Designing a minibinder for Xaa-Arg dipeptidase

The target, Xaa-Arg dipeptidase, has this sequence: MGPGEELPVERGACGGASELELLKLRAAERIDEAAGRLGALSQAIWSQPELAYEEQHAHGVLTRFFQCEPPAASWVVQPHYHLATAFRAEWETPGVHVSQNPLHLGFLCEYDALPSIGHACGHNLIAEVGAAAALGLKGALEGFHGPPPPVKVIVLGTPAEEDGGGKIDLIEAGAFKNLDVVFMAHPSQENAAYLPDVAEHDVTVKYHGKASHAAAYPWEGVNAVDAAVLAYNNLSVLRQQMKPTWRAHGIIKNGGVKPNIIPCYSELIYYFRAPSMKELTVLTEKAEDCFRAAALATGCTTGDVRFIQRSSSVSNSNGDSQTRYVKCPKSKRLSIYPLFIYNYGYLNIYKLNT

The starting design is a 94-residue minibinder: RRFRDDDEDLDDAFADFFRNNNFGFDDDDDDDGPDDDDGDDPYRPILLIIAFYILRYASNRTFHNSAFGSFHVFIFFFDDDDGDRVVIIAVFRR

The two are predicted to dock like this:
Amino acid sequence: MGPGEELPVERGACGGASELELLKLRAAERIDEAAGRLGALSQAIWSQPELAYEEQHAHGVLTRFFQCEPPAASWVVQPHYHLATAFRAEWETPGVHVSQNPLHLGFLCEYDALPSIGHACGHNLIAEVGAAAALGLKGALEGFHGPPPPVKVIVLGTPAEEDGGGKIDLIEAGAFKNLDVVFMAHPSQENAAYLPDVAEHDVTVKYHGKASHAAAYPWEGVNAVDAAVLAYNNLSVLRQQMKPTWRAHGIIKNGGVKPNIIPCYSELIYYFRAPSMKELTVLTEKAEDCFRAAALATGCTTGDVRFIQRSSSVSNSNGDSQTRYVKCPKSKRLSIYPLFIYNYGYLNIYKLNT
Amino acid sequence: RRFRDDDEDLDDAFADFFRNNNFGFDDDDDDDGPDDDDGDDPYRPILLIIAFYILRYASNRTFHNSAFGSFHVFIFFFDDDDGDRVVIIAVFRR
């Protein structure tokens, strides 16, 4: 059921999908026409590698590319967009009335390099692809027969991908709030490691004690750093009771302020890894016992011991734990691998389940 | 060849996905005029499909002579501020 095409091309003739094919052709022609300029763009970025947040040359090359793209002034360019080396370029279909709500389509560019190895991760090519896609979509919409649908095409230059900070900074500044959808392409090597599917939880453990002067009235204190040291040791002795494929590692992030004060606060951060969520649950239950036992033994309190799920499953996963395929009813070849994007400070990967 | 067949399957899969999950259809932007939105927005699925195609085309062209044997296309839908995002990843091999 549902033979009626709900797609916008409702021109019932069998050739009614020709608008989509024409748009594809026009986009490809525009990208091909610009190939020389696009190649020069990526070569200019490649030839002067710049580290995260220091991409002044790439920023200048990219902003001038859109400022100079013919016809003149077709792109509205905002250099230094929230960050010194971020930018925003924008083009809108003609005739958009103030009461209309155009579809906001974004394409991302990345352009930072790595220490000592330049653009080995291919960010100069990501910048080329983002620019190319924006030009192609503009070209397709400019050739639209009749009034085009209201669309705003946005290119965001996102610095500092390799340390994960630039996109996060832009999200917090609100740069993504008005975007309906964002597209990006990232290259990978055929021989790049396909990591096994690995389940991972993170935890921050906070101990609260009671401060006192260590020389004067130490017995009136409750030492939170003793809890942290005991927790660290509890986790260390647990390792001999873990399967060889499990991992537990962490730090004492806050281990006191001054030696003459019984510290009332301490903090640890731990990561736990296992080959499956079922095994990870067993591991984190054992770890929670270790953390809570340290609080009990010292008289400290601890808040909720919250294990925050992180998934590091990336492409070519054979595991059944955290990776799901979205199977299309019409095709068995389509595999959509959910990618979890770490929230606020690390990349969190959202799993798409259907 | 094989990539071309996969491209057609991908277009169909995204059309079904967008239709079944109402991405770009549920416009709650105070659309109360009876004259401007009596049904689905007919252009949003097509625009998403063409943007995805354009990104694939640009990627294939740009990475063709590179040392990279594949690439990933990431599509992020930013629905609100709560951090619940839908991410679609399509993997293409060369």
């Amino acid at each position: 059921m549902g033979p009626g095409e709900e797609l916008p091309v409702e021109r019932g003739a069998c050739g009614g999908a020709s608008e989509l094919e024409l748009l594809k052709l026009r986009a490809a022609e525009r990208i091909d026409e610009a190939a020389g300029r696009l190649g020069a763009l990526s070569q200019a970025i490649w030839s002067q590698p710049e580290l995260a947040y220091e991409e002044q040359h790439a920023h200048g090359v990219l902003t001038r590319f859109f400022q100079c793209e013919p016809p003149a002034a077709s792109w509205v360019v905002q250099p230094h967009y929230h960050l010194a080396t971020a930018f925003r370029a924008e083009w809108e279909t003609p005739g958009v009335h103030v009461s209309q709500n155009p579809l906001h389509l974004g394409f991302l560019c990345e352009y930072d390099a790595l220490p000592s190895i330049g653009h080995a991760c291919g960010h100069n090519l990501i910048a080329e692809v983002g620019a190319a896609a924006a030009l192609g979509l503009k070209g397709a919409l400019e050739g639209f027969h009749g009034p085009p649908p209201p669309v705003k095409v946005i290119v965001l230059g996102t610095p500092a991908e390799e340390d994960g900070g630039g996109k996060i900074d832009l999200i917090e500044a609100g740069a993504f709030k008005n975007l309906d959808v964002v597209f990006m392409a990232h290259p990978s090597q055929e021989n790049a490691a396909y990591l096994p599917d690995v389940a991972e939880h993170d935890v921050t453990v906070k101990y609260h004690g009671k401060a006192s002067h260590a020389a004067a009235y130490p017995w009136e204190g409750v030492n939170a750093v003793d809890a942290a040291v005991l927790a660290y040791n509890n986790l260390s002795v647990l390792r001999q009771q873990m399967k060889p494929t499990w991992r537990a590692h962490g730090i004492i992030k806050n281990g006191g302020v001054k030696p003459n004060i019984i510290p009332c606060y301490s903090e640890l951060i731990y990561y736990f890894r296992a080959p499956s969520m079922k095994e990870l649950t067993v591991l984190t239950e054992k770890a929670e016992d270790c953390f809570r036992a340290a609080a009990l033994a010292t008289g400290c309190t601890t808040g909720d011991v919250r294990f925050i799920q992180r998934s590091s499953s990336v492409s070519n996963s054979n595991g059944d734990s955290q990776t799901r395929y979205v199977k299309c009813p019409k095709s068995k070849r389509l595999s959509i691998y959910p990618l979890f994007i770490y929230n606020y400070g690390y990349l969190n990967i959202y799993k798409l389940n259907t | 060849r094989r990539f071309r067949d996969d491209d057609e399957d991908l277009d169909d899969a995204f059309a079904d996905f967008f239709r079944n999950n109402n991405f770009g259809f549920d416009d709650d932007d105070d659309d109360d005029g009876p004259d401007d939105d009596d049904g689905d927005d007919p252009y949003r699925p097509i625009l998403l499909i063409i943007a995805f195609y354009i990104l694939r085309y640009a990627s294939n062209r740009t990475f063709h002579n590179s040392a990279f044997g594949s690439f990933h296309v990431f599509i992020f839908f930013f629905d609100d501020d709560d951090g619940d995002r839908v991410v679609i990843i399509a993997v293409f091999r060369r």

The site includes a largely hydrophobic surface of the target, running from Leu20 and Leu103 across Ala133 and Phe183 to Leu125. The binder lays its second helix on this surface and pairs its first strand with the target's backbone from Val182 to Ser188. All structures and binding effects described here are computed, not measured.

Each variant is built on the best design so far, the incumbent, and compared with it. Replacements are always in the binder, and the residues they touch belong to the target.

Q: Phe18, in the first helix, has no lasting target contact, while Leu48, in the second, rests on Val181. What does Phe18Leu + Leu48Ala do?

A: Predicted binding is improved, and this variant becomes the incumbent. Ala48 only grazes Phe183, but the binder shifts: its Phe23 reaches Val181, its Phe52 meets Phe183, and its Arg44 forms a salt bridge with Asp180. The smaller side chain may let the helix settle, though Leu18, still without a contact, could also contribute.

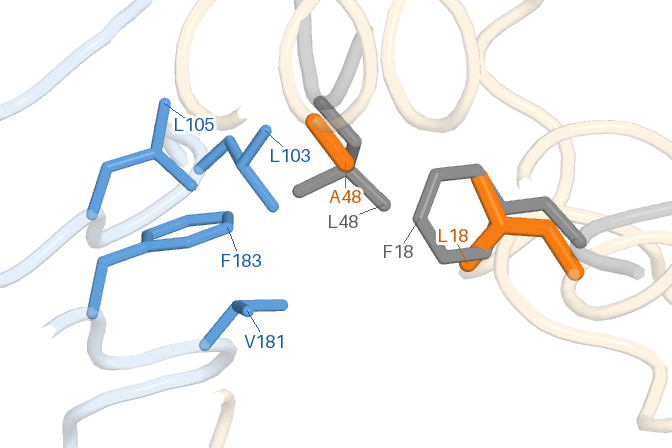
Leu48Ala and Phe18Leu with target Leu103, Val181 and Phe183; old side chains are gray, new ones orange and target residues blue. In every panel, a dashed line is a polar contact in that particular model; the description keeps to bonds found in a majority of the models.

Q: Loop residue Phe68 lies against Leu125, Pro187 and their neighbors. Phe78, in the first strand, touches Phe176, Leu179 and Val182. How does Phe68Tyr + Phe78Arg fare?

A: It leaves predicted binding essentially unchanged. Tyr68 hydrogen-bonds to the backbone of Ala120 and Gly122, and Arg78 pairs with Asp180. These polar gains may merely offset lost hydrophobic contact.

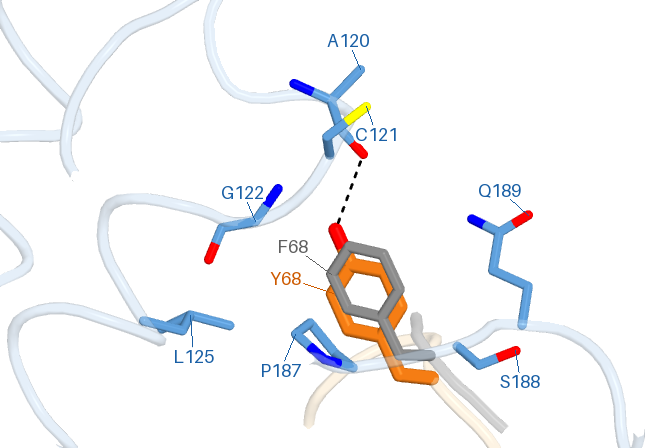
Phe68Tyr with target Ala120, Gly122, Leu125 and Pro187.

Q: Asp5 has no regular partner, and Phe63, in the second helix, sits on Leu125, Val129 and Pro187. What follows from Asp5Tyr + Phe63Tyr?

A: Predicted binding stays about the same. Tyr5 brushes Asn343, while Tyr63 keeps the ring's contacts and hydrogen-bonds to the backbone of Ala185. Two hydrogen bonds from the binder's first strand disappear, perhaps cancelling any gain.

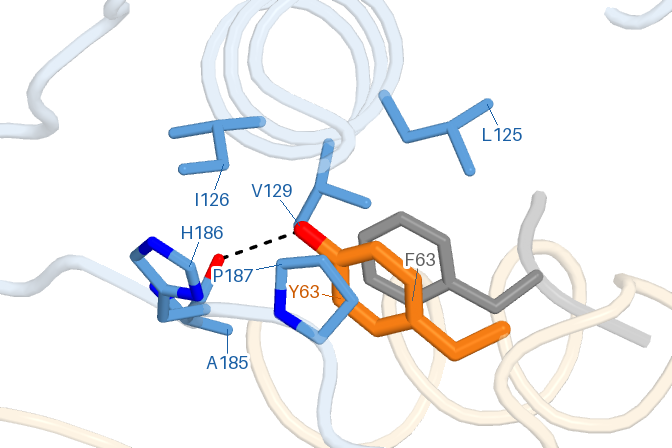
Phe63Tyr with target Leu125, Val129, Ala185 and Pro187.

Q: Asp5 and Asn20 make no lasting contacts, whereas Arg44, in the second helix, touches Leu103 and pairs with Asp180. What about Asp5Lys + Asn20Ser + Arg44Glu?

A: Predicted binding is effectively unchanged. Lys5 and Ser20 find no partners, and Glu44 loses the salt bridge but still lies against Leu103. That charge pair therefore appears dispensable.

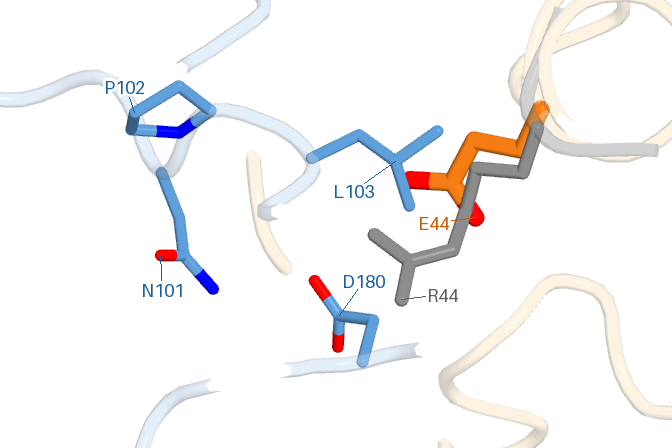
Arg44Glu with target Leu103 and Asp180.

Q: Ala51, in the second helix, faces Phe183; strand residue Phe77 touches Val181; and Asp82 has no regular partner. What happens with Ala51Asn + Phe77Trp + Asp82Ser?

A: Predicted binding is greatly reduced, and the model cannot place the binder reliably. A larger, polar asparagine plausibly fits badly against Phe183, but the bulky tryptophan or the serine could share responsibility.

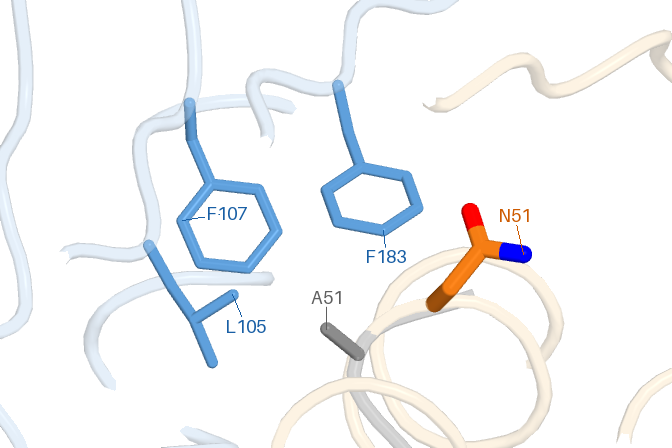
Ala51Asn, laid onto the incumbent's pose, with target Leu105, Phe107 and Phe183.

Q: In the second helix, Tyr43 touches Phe144 and Pro149, and Ile54 touches Ala27, Ala133, Gly136 and Leu137. Strand residue Phe74 lies on Met184. Does Tyr43Leu + Ile54Ala + Phe74His matter?

A: Predicted binding hardly changes. Leu43 keeps both partners, His74 retains only the backbone bond to Met184, and Ala54 touches just Ala133. The binder's Ile50 and Leu55 pick up Leu137 and Ala133, which may compensate.

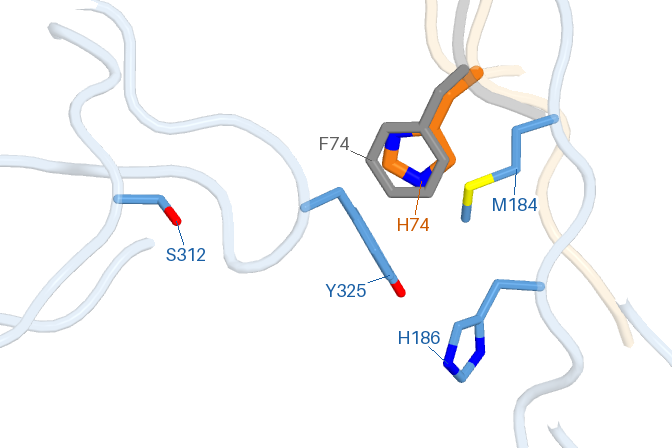
Phe74His with target Met184 and His186.

Q: Loop residue Pro42 has no lasting contact in the incumbent. In the strands, Phe76 rests on Val182 and Ile88 grazes Ile349. What comes of Pro42Tyr + Phe76Tyr + Ile88Met?

A: Again, predicted binding is about unchanged. Tyr42 skims Glu6, and Met88 settles against Ile349. Tyr76 preserves both the packing and the backbone bond with Val182, suggesting that either ring serves.

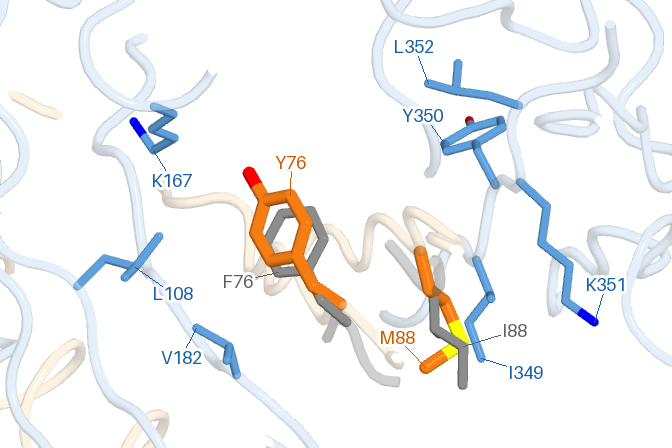
Phe76Tyr and Ile88Met with target Leu108, Val182 and Ile349.

Q: Leu10, in the first helix, lacks a regular partner, and Arg93, in the second strand, touches Ala193. How does Leu10Tyr + Arg93Lys compare?

A: Predicted binding remains level. Tyr10 meets Tyr346 and Leu347, and its helix gains further contacts nearby, while Lys93 loses Ala193. Extra contact with this stretch of the target brings no evident net benefit.

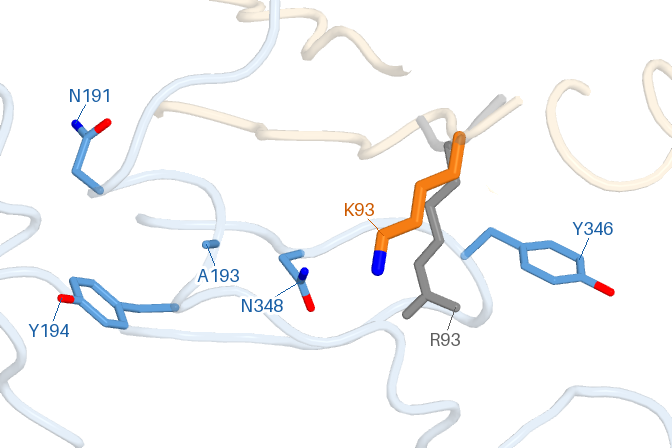
Arg93Lys with target Asn191, Ala193 and Tyr194.

Q: Ser59, in the second helix, grazes Val129 and Ala185, and Phe78 touches Phe176, Leu179 and Val182. What is the effect of Ser59Ala + Phe78Arg?

A: There is no appreciable change in predicted binding. Ala59 rests on Val129, while Arg78 lies against Asp180 and hydrogen-bonds to the backbone of Lys177. Trading the ring for polar contacts again looks roughly even.

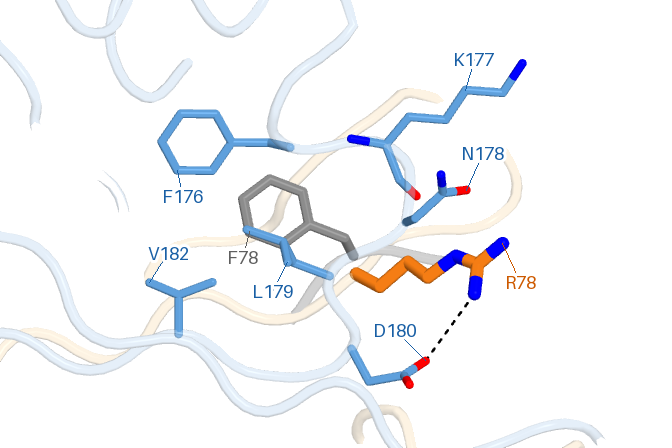
Phe78Arg with target Phe176, Lys177, Leu179 and Asp180.

Q: Ile50, in the second helix, touches Leu20 and Leu23; Ile54 sits among Ala27, Ala133, Gly136 and Leu137; and strand residue Val87 has no lasting contact. What does Ile50Leu + Ile54Ala + Val87Leu bring?

A: Predicted binding is much the same. Leu50 reaches Leu137, which Ala54 gives up, so a neighbor may again cover the gap. Leu87 gains a backbone bond to Tyr350, while the first strand loses those to Ser188 and Asp180.

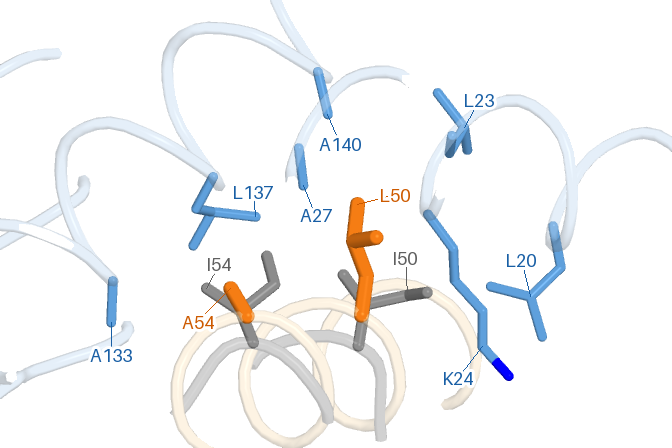
Ile50Leu and Ile54Ala with target Leu20, Leu23, Ala133 and Leu137.

Q: Tyr53 leans on Lys24, beside Ile54 and its patch around Ala133. What happens when both shrink in Tyr53Ala + Ile54Ala?

A: Predicted binding is largely unchanged. Ala53 still touches Lys24, Ala54 keeps Ala133, and the binder's Ile50 takes up Leu137. Neither large side chain seems essential.

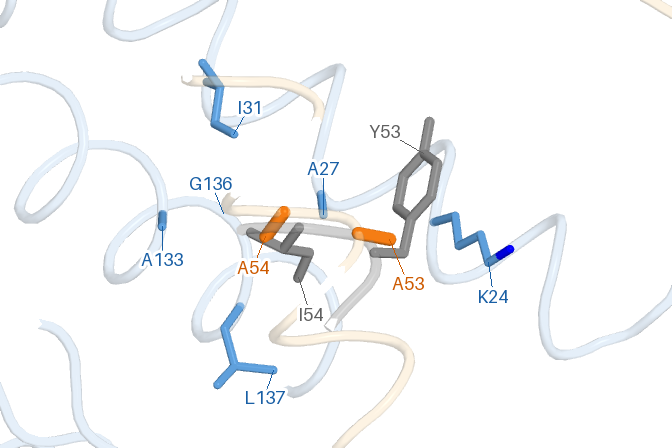
Tyr53Ala and Ile54Ala with target Lys24, Ala27, Ala133 and Leu137.

Q: Arg1 and Phe17 have no regular partners, while Phe76 both packs against Val182 and bonds to its backbone. How does Arg1Asn + Phe17Glu + Phe76Met turn out?

A: This combination reduces predicted binding. Met76 keeps the backbone bond but loses the packing, so a flexible chain may be a poor substitute for a ring. Asn1 and Glu17 make no lasting contacts, although a charge replacing Phe17 could disturb the binder's own fold.

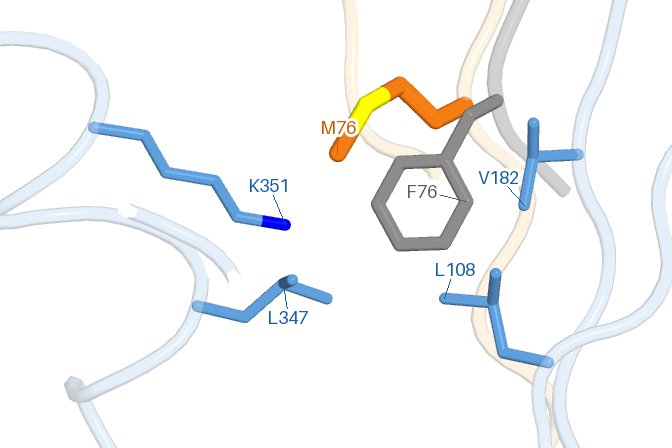
Phe76Met with target Leu108 and Val182.

Q: Asp5 has no partner, Arg44 engages Leu103 and Asp180, and strand residue Val73 grazes Met184 and Ala185. What results from Asp5Met + Arg44Asn + Val73Ile?

A: Predicted binding is reduced. Met5 finds no partner, Ile73 contacts the target much as valine does, and Asn44 scarcely reaches Leu103. The binder's Phe23 and Phe52 also lose their contacts. Since the Glu44 variant tolerates losing the salt bridge, weaker packing is the likelier cause, though no replacement is isolated.

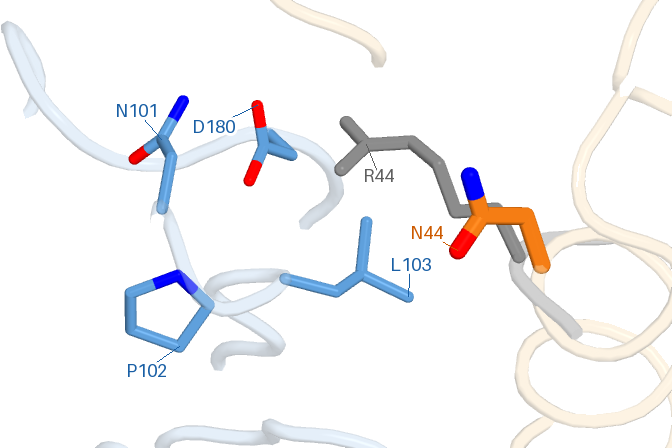
Arg44Asn with target Leu103 and Asp180.

Q: Leu55, in the second helix, sits among Phe107, Val129 and residues Phe183 to Ala185. Phe78 touches Phe176, Leu179 and Val182, and Asp84, in the second strand, brushes Cys328. What about Leu55Ile + Phe78Arg + Asp84Val?

A: Predicted binding is improved, making this the new incumbent. Ile55 adds Ala133 to its contacts, Arg78 pairs with Asp180, and Val84 meets Ile171 and Phe176. The binder's Phe76 also gains Leu108. Arg78 brings no net gain in earlier variants, so valine may help by covering the hydrophobic surface that Phe78 vacates, or isoleucine by fitting more closely.

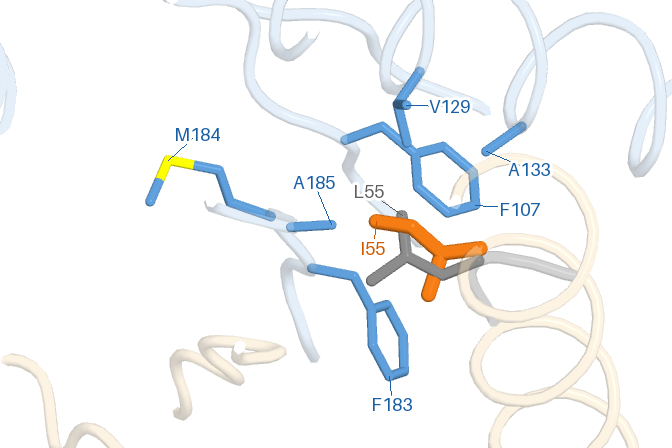
Leu55Ile with target Phe107, Val129, Ala133 and Phe183.

Q: Arg56 has no lasting contact, and Gly69 bonds to the backbone of Ser188. Phe76 now touches Leu108, Lys167, Phe176 and Val182. Where does Arg56Leu + Gly69Glu + Phe76Ala lead?

A: Here predicted binding is reduced. Leu56 finds no partner, and Glu69 and Ala76 keep their backbone bonds, but all the ring's packing is gone. The binder's Val84 also loses Ile171. Together with the Met76 and Tyr76 variants, this suggests that position 76 needs an aromatic side chain.

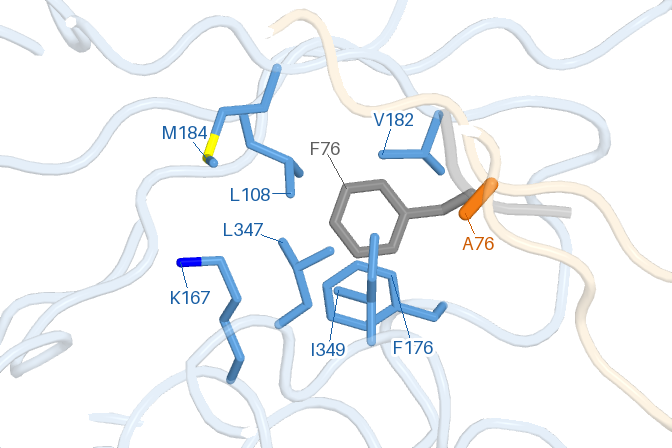
Phe76Ala with target Leu108, Lys167, Phe176 and Val182.

Q: Arg4 has no regular partner, Arg61 in the second helix forms a salt bridge with Asp32, and Val73 grazes Phe183 to Ala185. What does Arg4Glu + Arg61Met + Val73Pro do?

A: The outcome is reduced predicted binding. Glu4 remains without contacts, Met61 trades Asp32 for Ile31, and the first strand loses hydrogen bonds to Ser188 and Glu190. Proline lacks a backbone NH and may distort that strand, but the missing salt bridge could also matter.

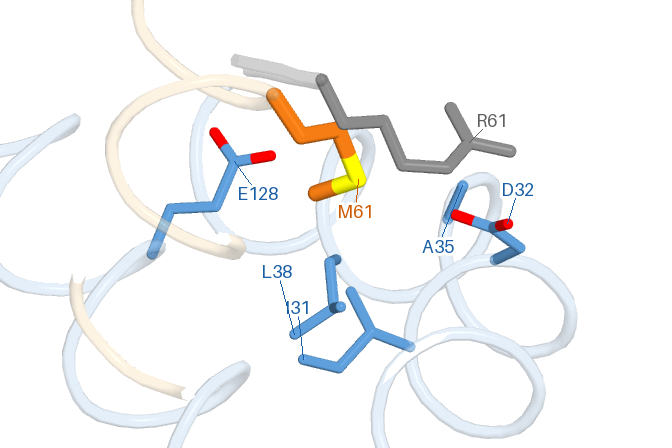
Arg61Met with target Ile31 and Asp32.

The best design carries Phe18Leu + Leu48Ala + Leu55Ile + Phe78Arg + Asp84Val. Its predicted binding is greatly improved over the start, and its interface is modelled with confidence.

Its sequence is: RRFRDDDEDLDDAFADFLRNNNFGFDDDDDDDGPDDDDGDDPYRPILAIIAFYIIRYASNRTFHNSAFGSFHVFIFFRDDDDGVRVVIIAVFRR

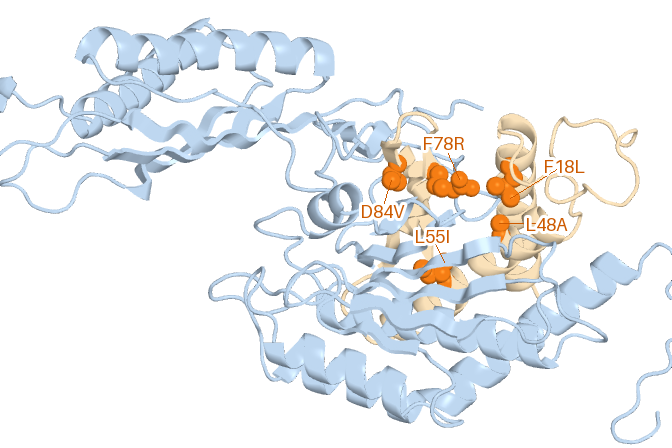
The whole final complex, with the target pale blue, the binder pale orange and side chains that differ from the start as orange spheres.

For this target, the predictions favor a hydrophobic helix face beside a strand that pairs with the target's Val182, Met184, His186 and Ser188. On the binder's helix, they favor small residues at 48 and 51, isoleucine at 55 against the target's Phe107, Val129 and Phe183, and a side chain at 44 long enough to reach the target's Leu103. Binder positions 63 and 68 accept phenylalanine or tyrosine, and positions 53 and 54 tolerate alanine.

On the binder's strands, the predictions favor a ring at 76 against the target's Val182, and Arg78 near the target's Asp180 when accompanied by Ile55 and a hydrophobic Val84 on the target's Ile171 and Phe176. Because replacements come in groups, these assignments remain inferences. With that caution, avoid a larger polar residue at binder position 51, tryptophan at 77, loss of the ring at 76, replacement of Val73, especially by proline, and loss of Arg61's pairing with the target's Asp32.